# Reviewing edits to a minibinder against an archaeal MPN domain protein

The surface covered by the starting binder lay near the C-terminal end of the target sequence: a helix with a largely hydrophobic face, edged by basic side chains and flanked by loops. The target was an MPN domain-containing protein from Archaea, possibly a single domain of it, and the binder was an 86-residue minibinder.

Target sequence: MRARIYPLALGKIVKHSLTNPSREVAGLLIGQVNGQVLEIWDAVTGEQHGTTAFVHLDEAVMAEVADELLRSGSGLYIVGWYHSHPGFDVFLSPTDVETQRRYQMMFPKAVALVIDPVEYSRTRKISSLRFKIFRINKQGRVVAVPTSIGVHRNKLIESTIKALETLDIRHIIDVDSNAAQKRVLEGMGIIKRRGGGEEQQEAPEGMTGNQTRSIYGARLFERAKKILRNPKKQ

Starting binder sequence: MSKDEKELIEIFETLVSQDEIDVISLRMMKKQGKKDVTDKLINEKIKVFEGNISLIEQVIARYNSDEAKVLLKKAKKALKKLEALL

Predicted structure:
Amino acid sequence: MRARIYPLALGKIVKHSLTNPSREVAGLLIGQVNGQVLEIWDAVTGEQHGTTAFVHLDEAVMAEVADELLRSGSGLYIVGWYHSHPGFDVFLSPTDVETQRRYQMMFPKAVALVIDPVEYSRTRKISSLRFKIFRINKQGRVVAVPTSIGVHRNKLIESTIKALETLDIRHIIDVDSNAAQKRVLEGMGIIKRRGGGEEQQEAPEGMTGNQTRSIYGARLFERAKKILRNPKKQ
Amino acid sequence: MSKDEKELIEIFETLVSQDEIDVISLRMMKKQGKKDVTDKLINEKIKVFEGNISLIEQVIARYNSDEAKVLLKKAKKALKKLEALL
């Protein structure tokens, strides 16, 4: 299996890793499998608030991203995760290996992208970008996935259009991370814009119960409760 | 398998998978973030995992489902891993 990362996704990952170059950042890879190639078209992140911001977006954003991608009909889905090793070089730590094994249990072709932005931040030369894509093989060993940058003109245009259709992401043209963070949070509330006659949903609050579930996860949990409320005779 | 049992299994396949992803995400955040904020979120998420486990136990009690028993094992293992992050 080979990986192909498109410039939009790589650019977002680089920008995110440089927002705080002294600290690890993380996010999700969006794309599809096309034959023997895992294509990475976009990246979604919670780095708008550093590690604390990632907490605010991790479950609501992941469930919302998966639901929005499914409903969009784009054929795009979560294909892996990324994180940064600022100044530590690119590898999977023992904890990262356990994480990657779990991703591969849920999606066998899932990949981990690791980036070390420090040399690029110093030189500003693309040749100084240090990143690798990893997975765990059938023998349980970490292997580097052969990686290319997607430069085919029509595929690049298509991937950009599809990525923009599935996610309301402003940071393609917005370099202000605070404004981008606010717009991402507002855009991920797209469920509130499903139509005037649809059931309105309030933002989760820091109260007990369903406050920490995603909107999609909360709907599934309530659906299960509704089914179980109706006793079945044996 | 009844229609309701099949739907419940599909729901909890999704929710337990989200629980497993949540453990991964919170571990990454604890590795990178402030301990106090991450520990608060871990404690809040424990209640979510316990809610899923409670309903899966009701599915088992109602249907004696082998699929729900597998999901219960996965959900309990995820909860144990989440608690270990504290």

From the binder's first helix, Leu8, Ile11, Phe12, Thr14 and Leu15 covered a strip formed by target Gly217, Leu220, Phe221, Ala224, Ile227 and Leu228, while Glu7 made a salt bridge with target Arg223. From its second helix, Leu55, Gln58, Val59 and Arg62 gathered around target Leu228, and binder Lys45, Val48 and Asn52 hydrogen-bonded to the target loop at Thr212 and Arg213.

A script chose the edits, and each step was built on the running best and compared with it. All structures and outcomes here were computed from a model, so they are plausible predictions that no measurement has checked.

## Step 1: Q32Y

Taken on its own, Q32Y was predicted to favor binding. Binder Gln32, on the first helix, had made no lasting contact, whereas the tyrosine lay against target Glu59, Met62 and Met106. The binder shifted, and its Gln18 gained a contact with target Gly73 and a hydrogen bond to the backbone of target Gly75. Aromatic rings sit well against methionine, so the tyrosine plausibly gave this part of the helix a foothold. Q32Y was carried forward.

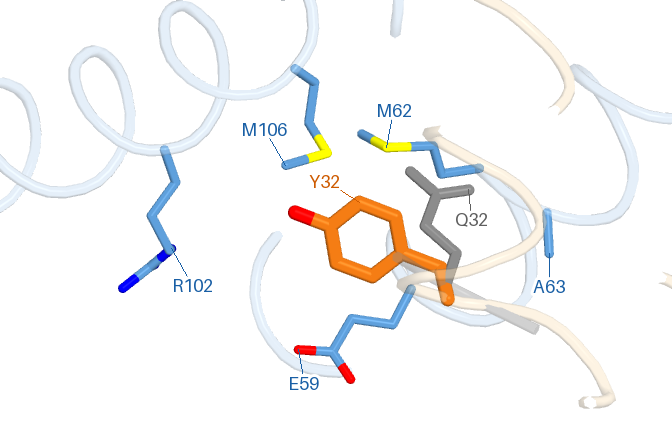
Q32Y, with the old binder laid onto the new pose, showing the old side chain in gray, the new one in orange, and target Glu59, Met62, Ala63, Arg102 and Met106 in blue. Here and below, any dashes link polar atoms that lie close in one sampled model; the text follows the consensus of the predictions, so the two can differ.

## Step 2: R27N

With the binder carrying R27N, its predicted affinity held about steady. Arg27, on the binder's first helix, had rested on target Met106 and hydrogen-bonded to its backbone. The shorter asparagine only grazed target Met105 and Met106. The arginine's contacts therefore seemed to be worth little, perhaps because fixing a long, flexible side chain in place costs about as much as it returns. The edit was not kept.

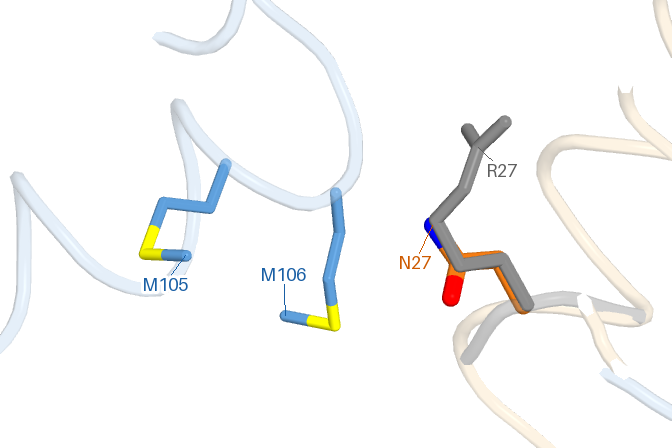
R27N beside target Met105 and Met106.

## Step 3: S17A/Y32S

Computed binding strength for the S17A/Y32S variant was lower than for the running best. Position 17, on the binder's first helix, made no consistent contact as either serine or alanine. Binder Ser32 gave up the tyrosine's packing on target Glu59, Met62 and Met106 and scarcely reached target Ala63, while other contacts along the helix rearranged. Loss of the ring was the likelier cause, given step 1, but the edits were not tested separately. Both were dropped.

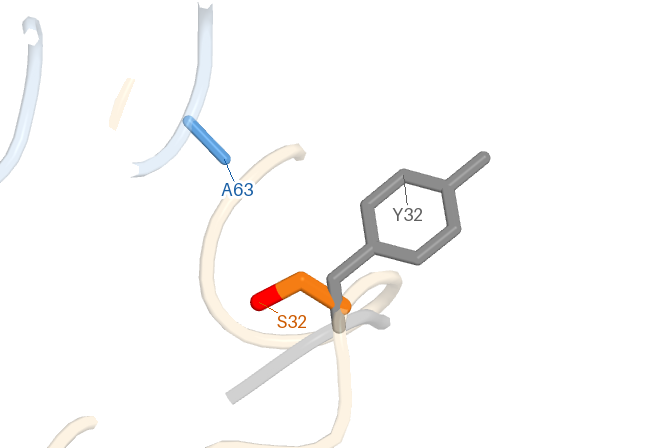
Y32S near target Ala63, with the old binder laid onto the new pose.

## Step 4: L15R/L26A

Once L15R/L26A was made, the binder was expected to grip the target more loosely than the running best did. On its first helix, Leu15 had covered target Gly217, Leu220 and Phe221. The arginine still met Phe221 and hydrogen-bonded to the Gly217 backbone, but it brought a charge onto a hydrophobic surface. Binder Ala26 lost the leucine's contact with target Leu70. The pose moved, and binder Val48 and Asn52 let go of target Arg213. Either edit could have been responsible, and neither was kept.

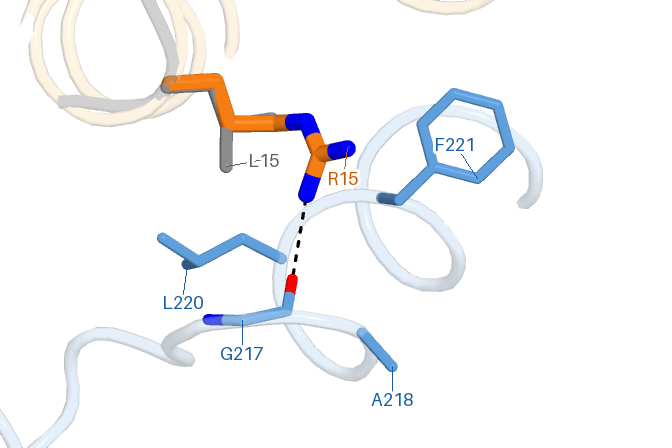
L15R among target Gly217, Ala218, Leu220 and Phe221, with the old binder laid onto the new pose.

## Step 5: T14Y

By itself, T14Y appeared to favor binding in the model. Binder Thr14, on the first helix, had touched only target Leu220. The tyrosine kept that contact and extended to target Tyr216. The added aromatic packing seemingly outweighed losses nearby, where binder Leu15 left target Leu220 and binder Gln18 left target Gly73 and Gly75. The running best now carried T14Y/Q32Y.

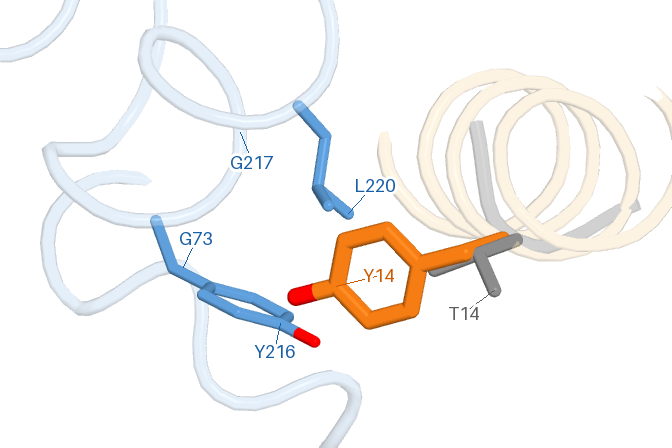
T14Y with target Gly73, Tyr216, Gly217 and Leu220.

## Step 6: I21F

When the binder carried I21F, its computed affinity fell. Ile21, on the binder's first helix, had sat against target Gly75 and Tyr77, and the phenylalanine retained only Tyr77. The pose changed, separating binder Ile24 from target Tyr77 and binder Met28 from target Ile78, and breaking the hydrogen bond from binder Arg27 to target Met106. In this setting the larger ring may have displaced the helix without finding new surface to cover. The edit was not adopted at this step.

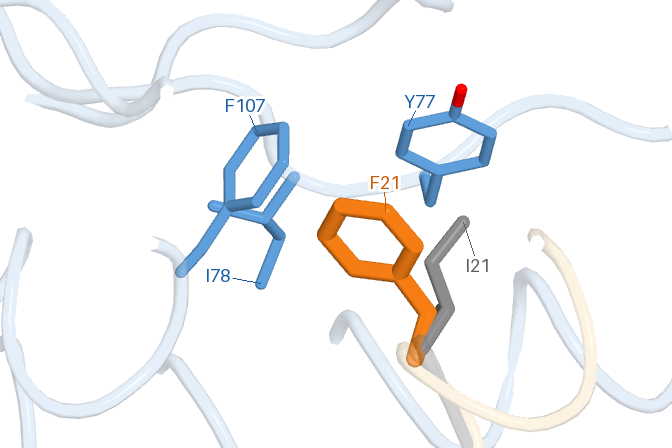
I21F near target Tyr77, Ile78 and Phe107, with the old binder laid onto the new pose.

## Step 7: D36K

Predicted binding strength for the D36K variant was lower than for the running best. Position 36 lay in a binder loop, and neither aspartate nor lysine held a contact with the target. Even so, the binder moved, and its Ile21, Asp22 and Ile24 lost their respective contacts with target Gly75, Leu70 and Tyr77. The contacts did not explain why reversing this charge moved the helix. The running best remained T14Y/Q32Y.

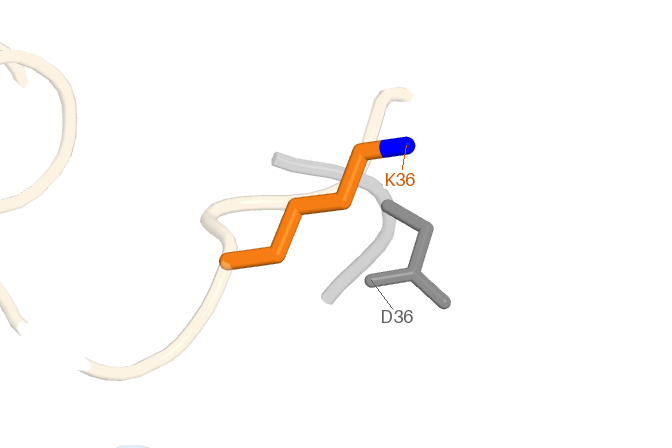
D36K, with the old binder laid onto the new pose and no target residue close enough to be drawn.

## Step 8: I21F/D36K

Once I21F and D36K were made together, the binder was predicted to grip the target far more tightly than the running best did. Where binder Ile21 had met target Gly75 and Tyr77, Phe21 now lay across the target's strands on Val33, Tyr77 and Val79, a hydrophobic patch suited to a broad ring. Binder Lys36 merely brushed target Arg71.

Elsewhere, binder Tyr14 gained packing and a hydrogen bond with target Gln32, and binder Gln18 recovered its bond to the backbone of target Gly75. Binder Asp22 and Ser25 came off target Leu70, and binder Ile24 came off target Tyr77.

Each edit had been unfavorable alone, so the gain belonged to the pair. The loop edit may have helped the ring settle onto the strands, although the contacts did not show how. Both edits were carried forward.

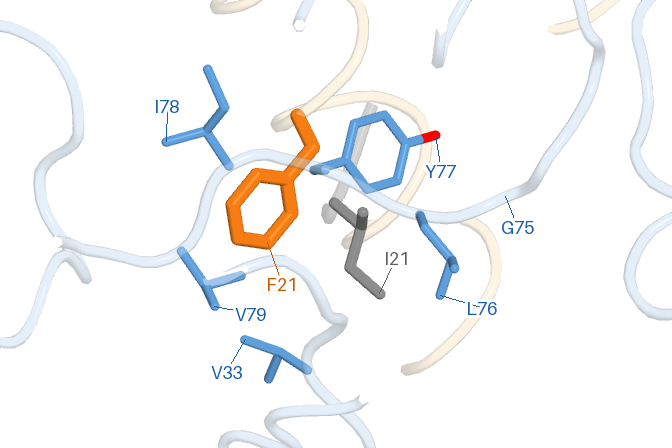
I21F with target Val33, Gly75, Leu76, Tyr77, Ile78 and Val79.

## Step 9: Q58L

Taken alone, Q58L appeared binding-neutral in the model. Glutamine and leucine at this position on the binder's second helix both leaned on target Leu228. The more hydrophobic side chain found no new partner, and with binder Leu55 and Val59 already against the same residue, there was probably little left to bury. Gln58 stayed in the binder.

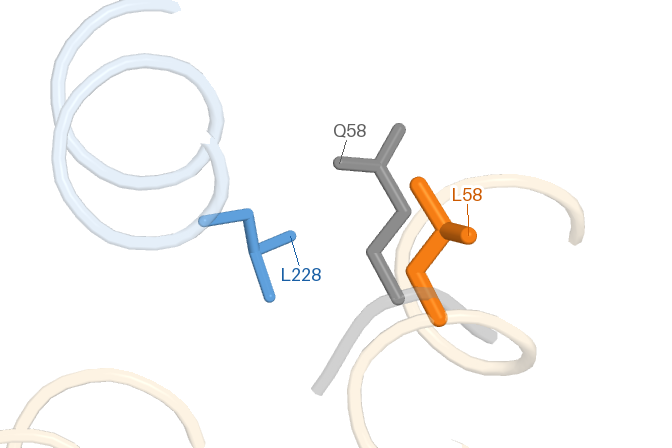
Q58L beside target Leu228.

## Step 10: Y14D

With Y14D in the binder, its predicted affinity fell steeply. Binder Tyr14 had hydrogen-bonded to target Gln32 and packed against target Gln32, Asn34, Tyr216 and Leu220, bridging a strand and the C-terminal helix. Aspartate bonded to target Tyr216 and still touched Leu220, but it fell short of the strand. Binder Gln18 also lost its bond to target Gly75. A small, charged side chain apparently could not replace the ring's reach and surface, and the edit was discarded.

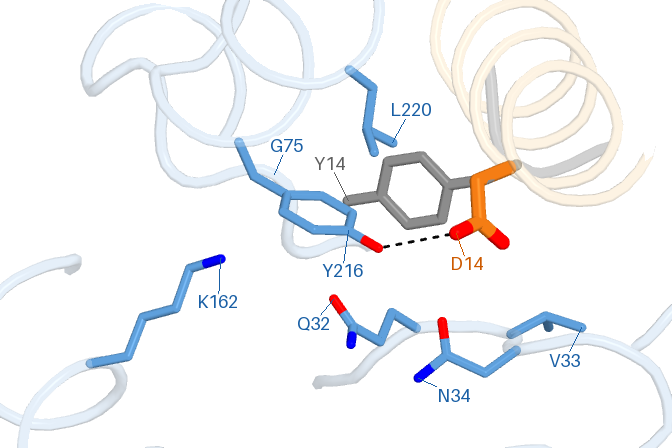
Y14D with surrounding target residues, including Gln32, Asn34, Tyr216 and Leu220.

## Step 11: D22E

Modelled binding strength for the D22E variant was far lower than for the running best. Asp22, on the binder's first helix, had packed against target Tyr77 and hydrogen-bonded to it. Glutamate instead formed a salt bridge with target Arg102. The backbone of binder Gln18 lost its bond to target Tyr77, and binder Tyr14 lost its packing on target Gln32. Because the charge was unchanged, the extra length probably upset the fit around Tyr77. The binder kept Asp22.

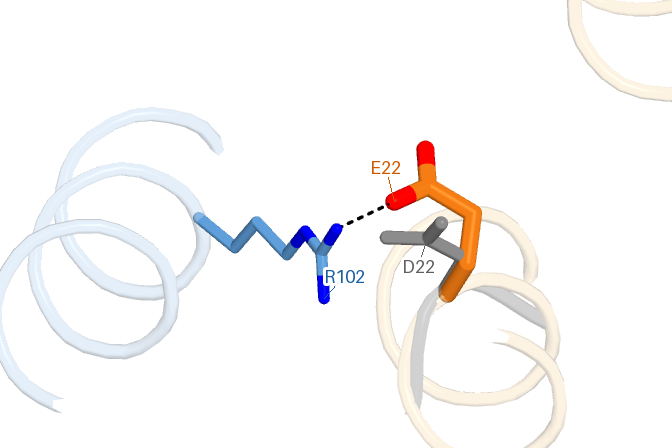
D22E beside target Arg102, with the old binder laid onto the new pose.

## Step 12: V59D

After V59D was made, the binder was expected to hold the target far more loosely than the running best did. Val59, on its second helix, had pressed against target Leu228, which the aspartate hardly reached. The pose shifted, and on the other helix binder Tyr14 and Gln18 lost their hydrogen bonds to target Gln32 and Gly75. A carboxylate is costly to strip of water beside a leucine, which may have unseated the binder. The edit was set aside.

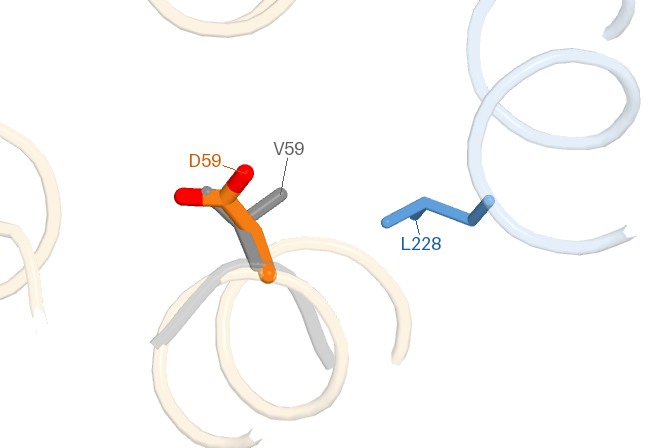
V59D near target Leu228, with the old binder laid onto the new pose.

## Step 13: F21R

On its own, F21R was predicted to disfavor binding strongly. The arginine stayed against target Tyr77 and hydrogen-bonded to the backbone of target Gly75, but gave up the phenylalanine's contacts with target Val33 and Val79. Binder Tyr14 and Gln18 lost the hydrogen bonds gained in step 8, while binder Asp22 and Ile24 returned to target Leu70 and Tyr77. This partial reversal suggested that the improved arrangement depended on hydrophobic cover for the target's valines. The binder kept Phe21.

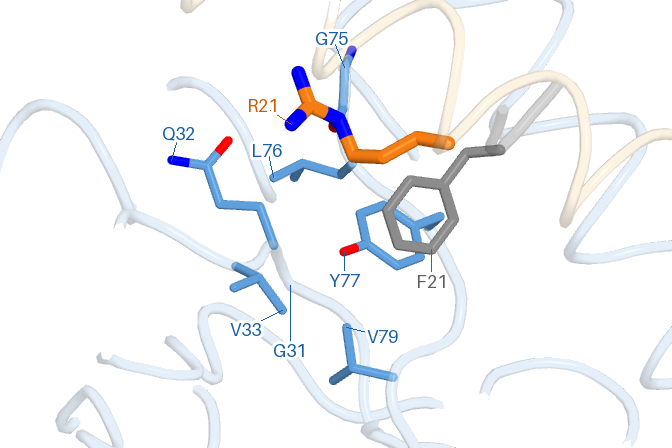
F21R with nearby target residues, including Val33, Gly75, Tyr77 and Val79.

## Step 14: Q18L/K35Y

When the binder carried Q18L/K35Y, its computed affinity dropped sharply. Binder Gln18 had hydrogen-bonded to target Gly75 and, through its own backbone, to target Tyr77. Lys35, in the binder's loop, had sat near the like charge of target Arg71.

The variant took a different pose, with binder Leu18 on target Phe54 and Glu98, and binder Tyr35 on target Pro108 and the stretch from Gln201 to Pro204. Binder Tyr14 and Phe21 left target Gln32 and Val33 and found other partners. Losing the glutamine's polar side chain or adding an aromatic ring to the loop could each have driven the move. Neither edit was tested alone, and neither was kept.

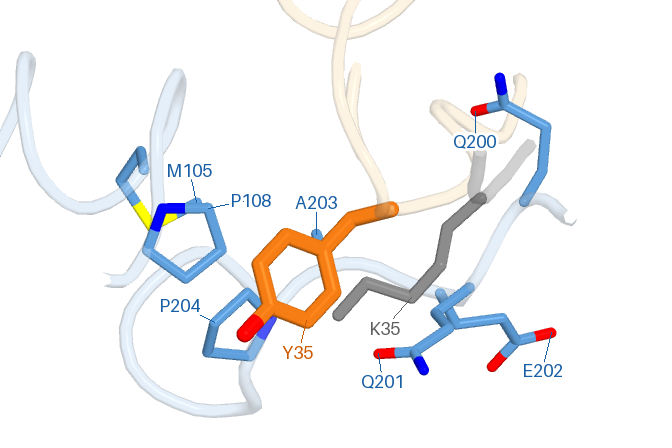
K35Y with target Met105, Pro108 and Gln200 through Pro204, with the old binder laid onto the new pose.

## Step 15: L55D

Predicted binding strength for the L55D variant was far below that of the running best. Leu55, on the binder's second helix, had spanned target Phe221, Lys225 and Leu228, whereas aspartate touched only Leu228. No salt bridge with Lys225 took the place of that packing. With the rest of the interface unchanged, the penalty probably came from lost hydrophobic contact and a charge placed against a nonpolar face. The edit was rejected.

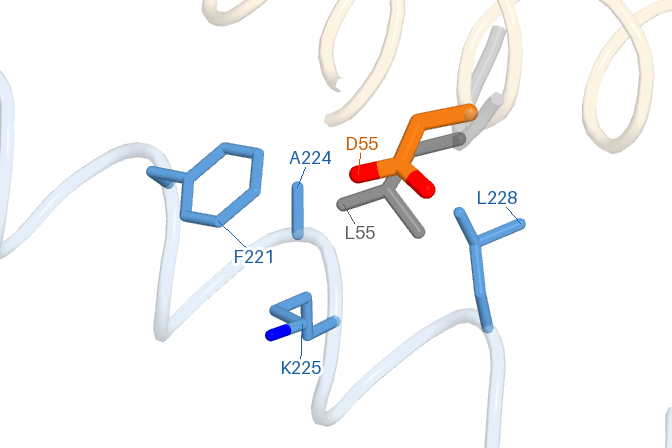
L55D with target Phe221, Ala224, Lys225 and Leu228.

## Step 16: E7Q

Once E7Q was made, the binder was predicted to grip the target about as tightly as the running best did. Glu7, early in its first helix, had packed against target Arg223 and Ile227 and formed a salt bridge with the arginine. Glutamine kept only the Ile227 contact. The salt bridge seemed to add little, as is common for ion pairs at the watery edge of an interface. The running best was unchanged.

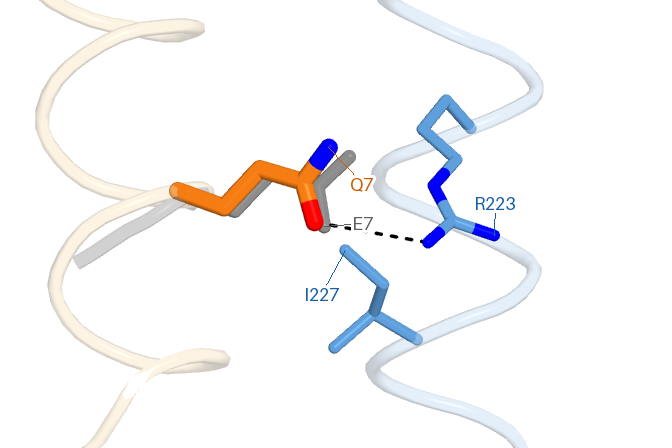
E7Q beside target Arg223 and Ile227.

## The final design: T14Y/I21F/Q32Y/D36K

The best design overall came from step 8. It was predicted to bind far better than the starting design, and its interface was modelled with confidence.

Final binder sequence: MSKDEKELIEIFEYLVSQDEFDVISLRMMKKYGKKKVTDKLINEKIKVFEGNISLIEQVIARYNSDEAKVLLKKAKKALKKLEALL

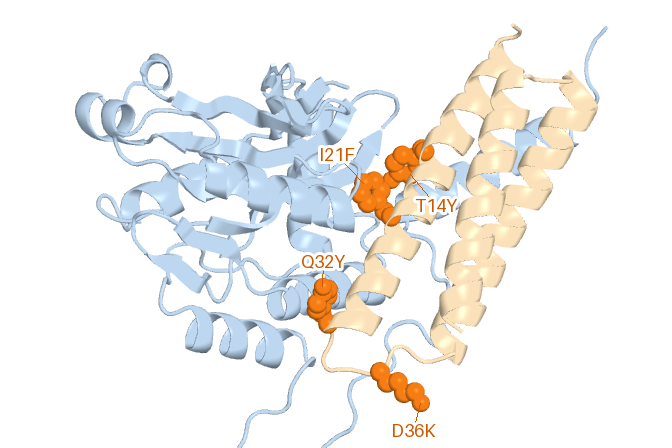
The whole final complex, with the target in pale blue, the binder in pale orange and the side chains of T14Y/I21F/Q32Y/D36K as orange spheres.

## What this target wants from a binder

The predictions favored hydrophobic cover for the target's C-terminal helix, particularly Leu220, Phe221, Ala224 and Leu228. Binder Leu8, Ile11, Phe12, Leu15, Leu55 and Val59 supplied it, although the first three were never varied. Aspartate at binder position 55 or 59 was heavily penalized, and arginine at 15 was disfavored when paired with L26A.

They also favored aromatic side chains that extended the interface: binder Tyr14 between target Tyr216 and Gln32, binder Tyr32 by target Glu59, and binder Phe21 on target Val33, Tyr77 and Val79. Phe21 helped only together with binder Lys36, so the two are best carried as a pair. Around target Gly75 and Tyr77, the preferred design used a close polar fit from binder Gln18 and Asp22, with aspartate much better than glutamate at 22.

Binder positions 7, 27 and 58 each tolerated the one replacement tried. The edits to avoid, by these predictions, were those that put charge on the hydrophobic patches or disturbed the contacts with the target's strands, even when they offered a new hydrogen bond or salt bridge in return.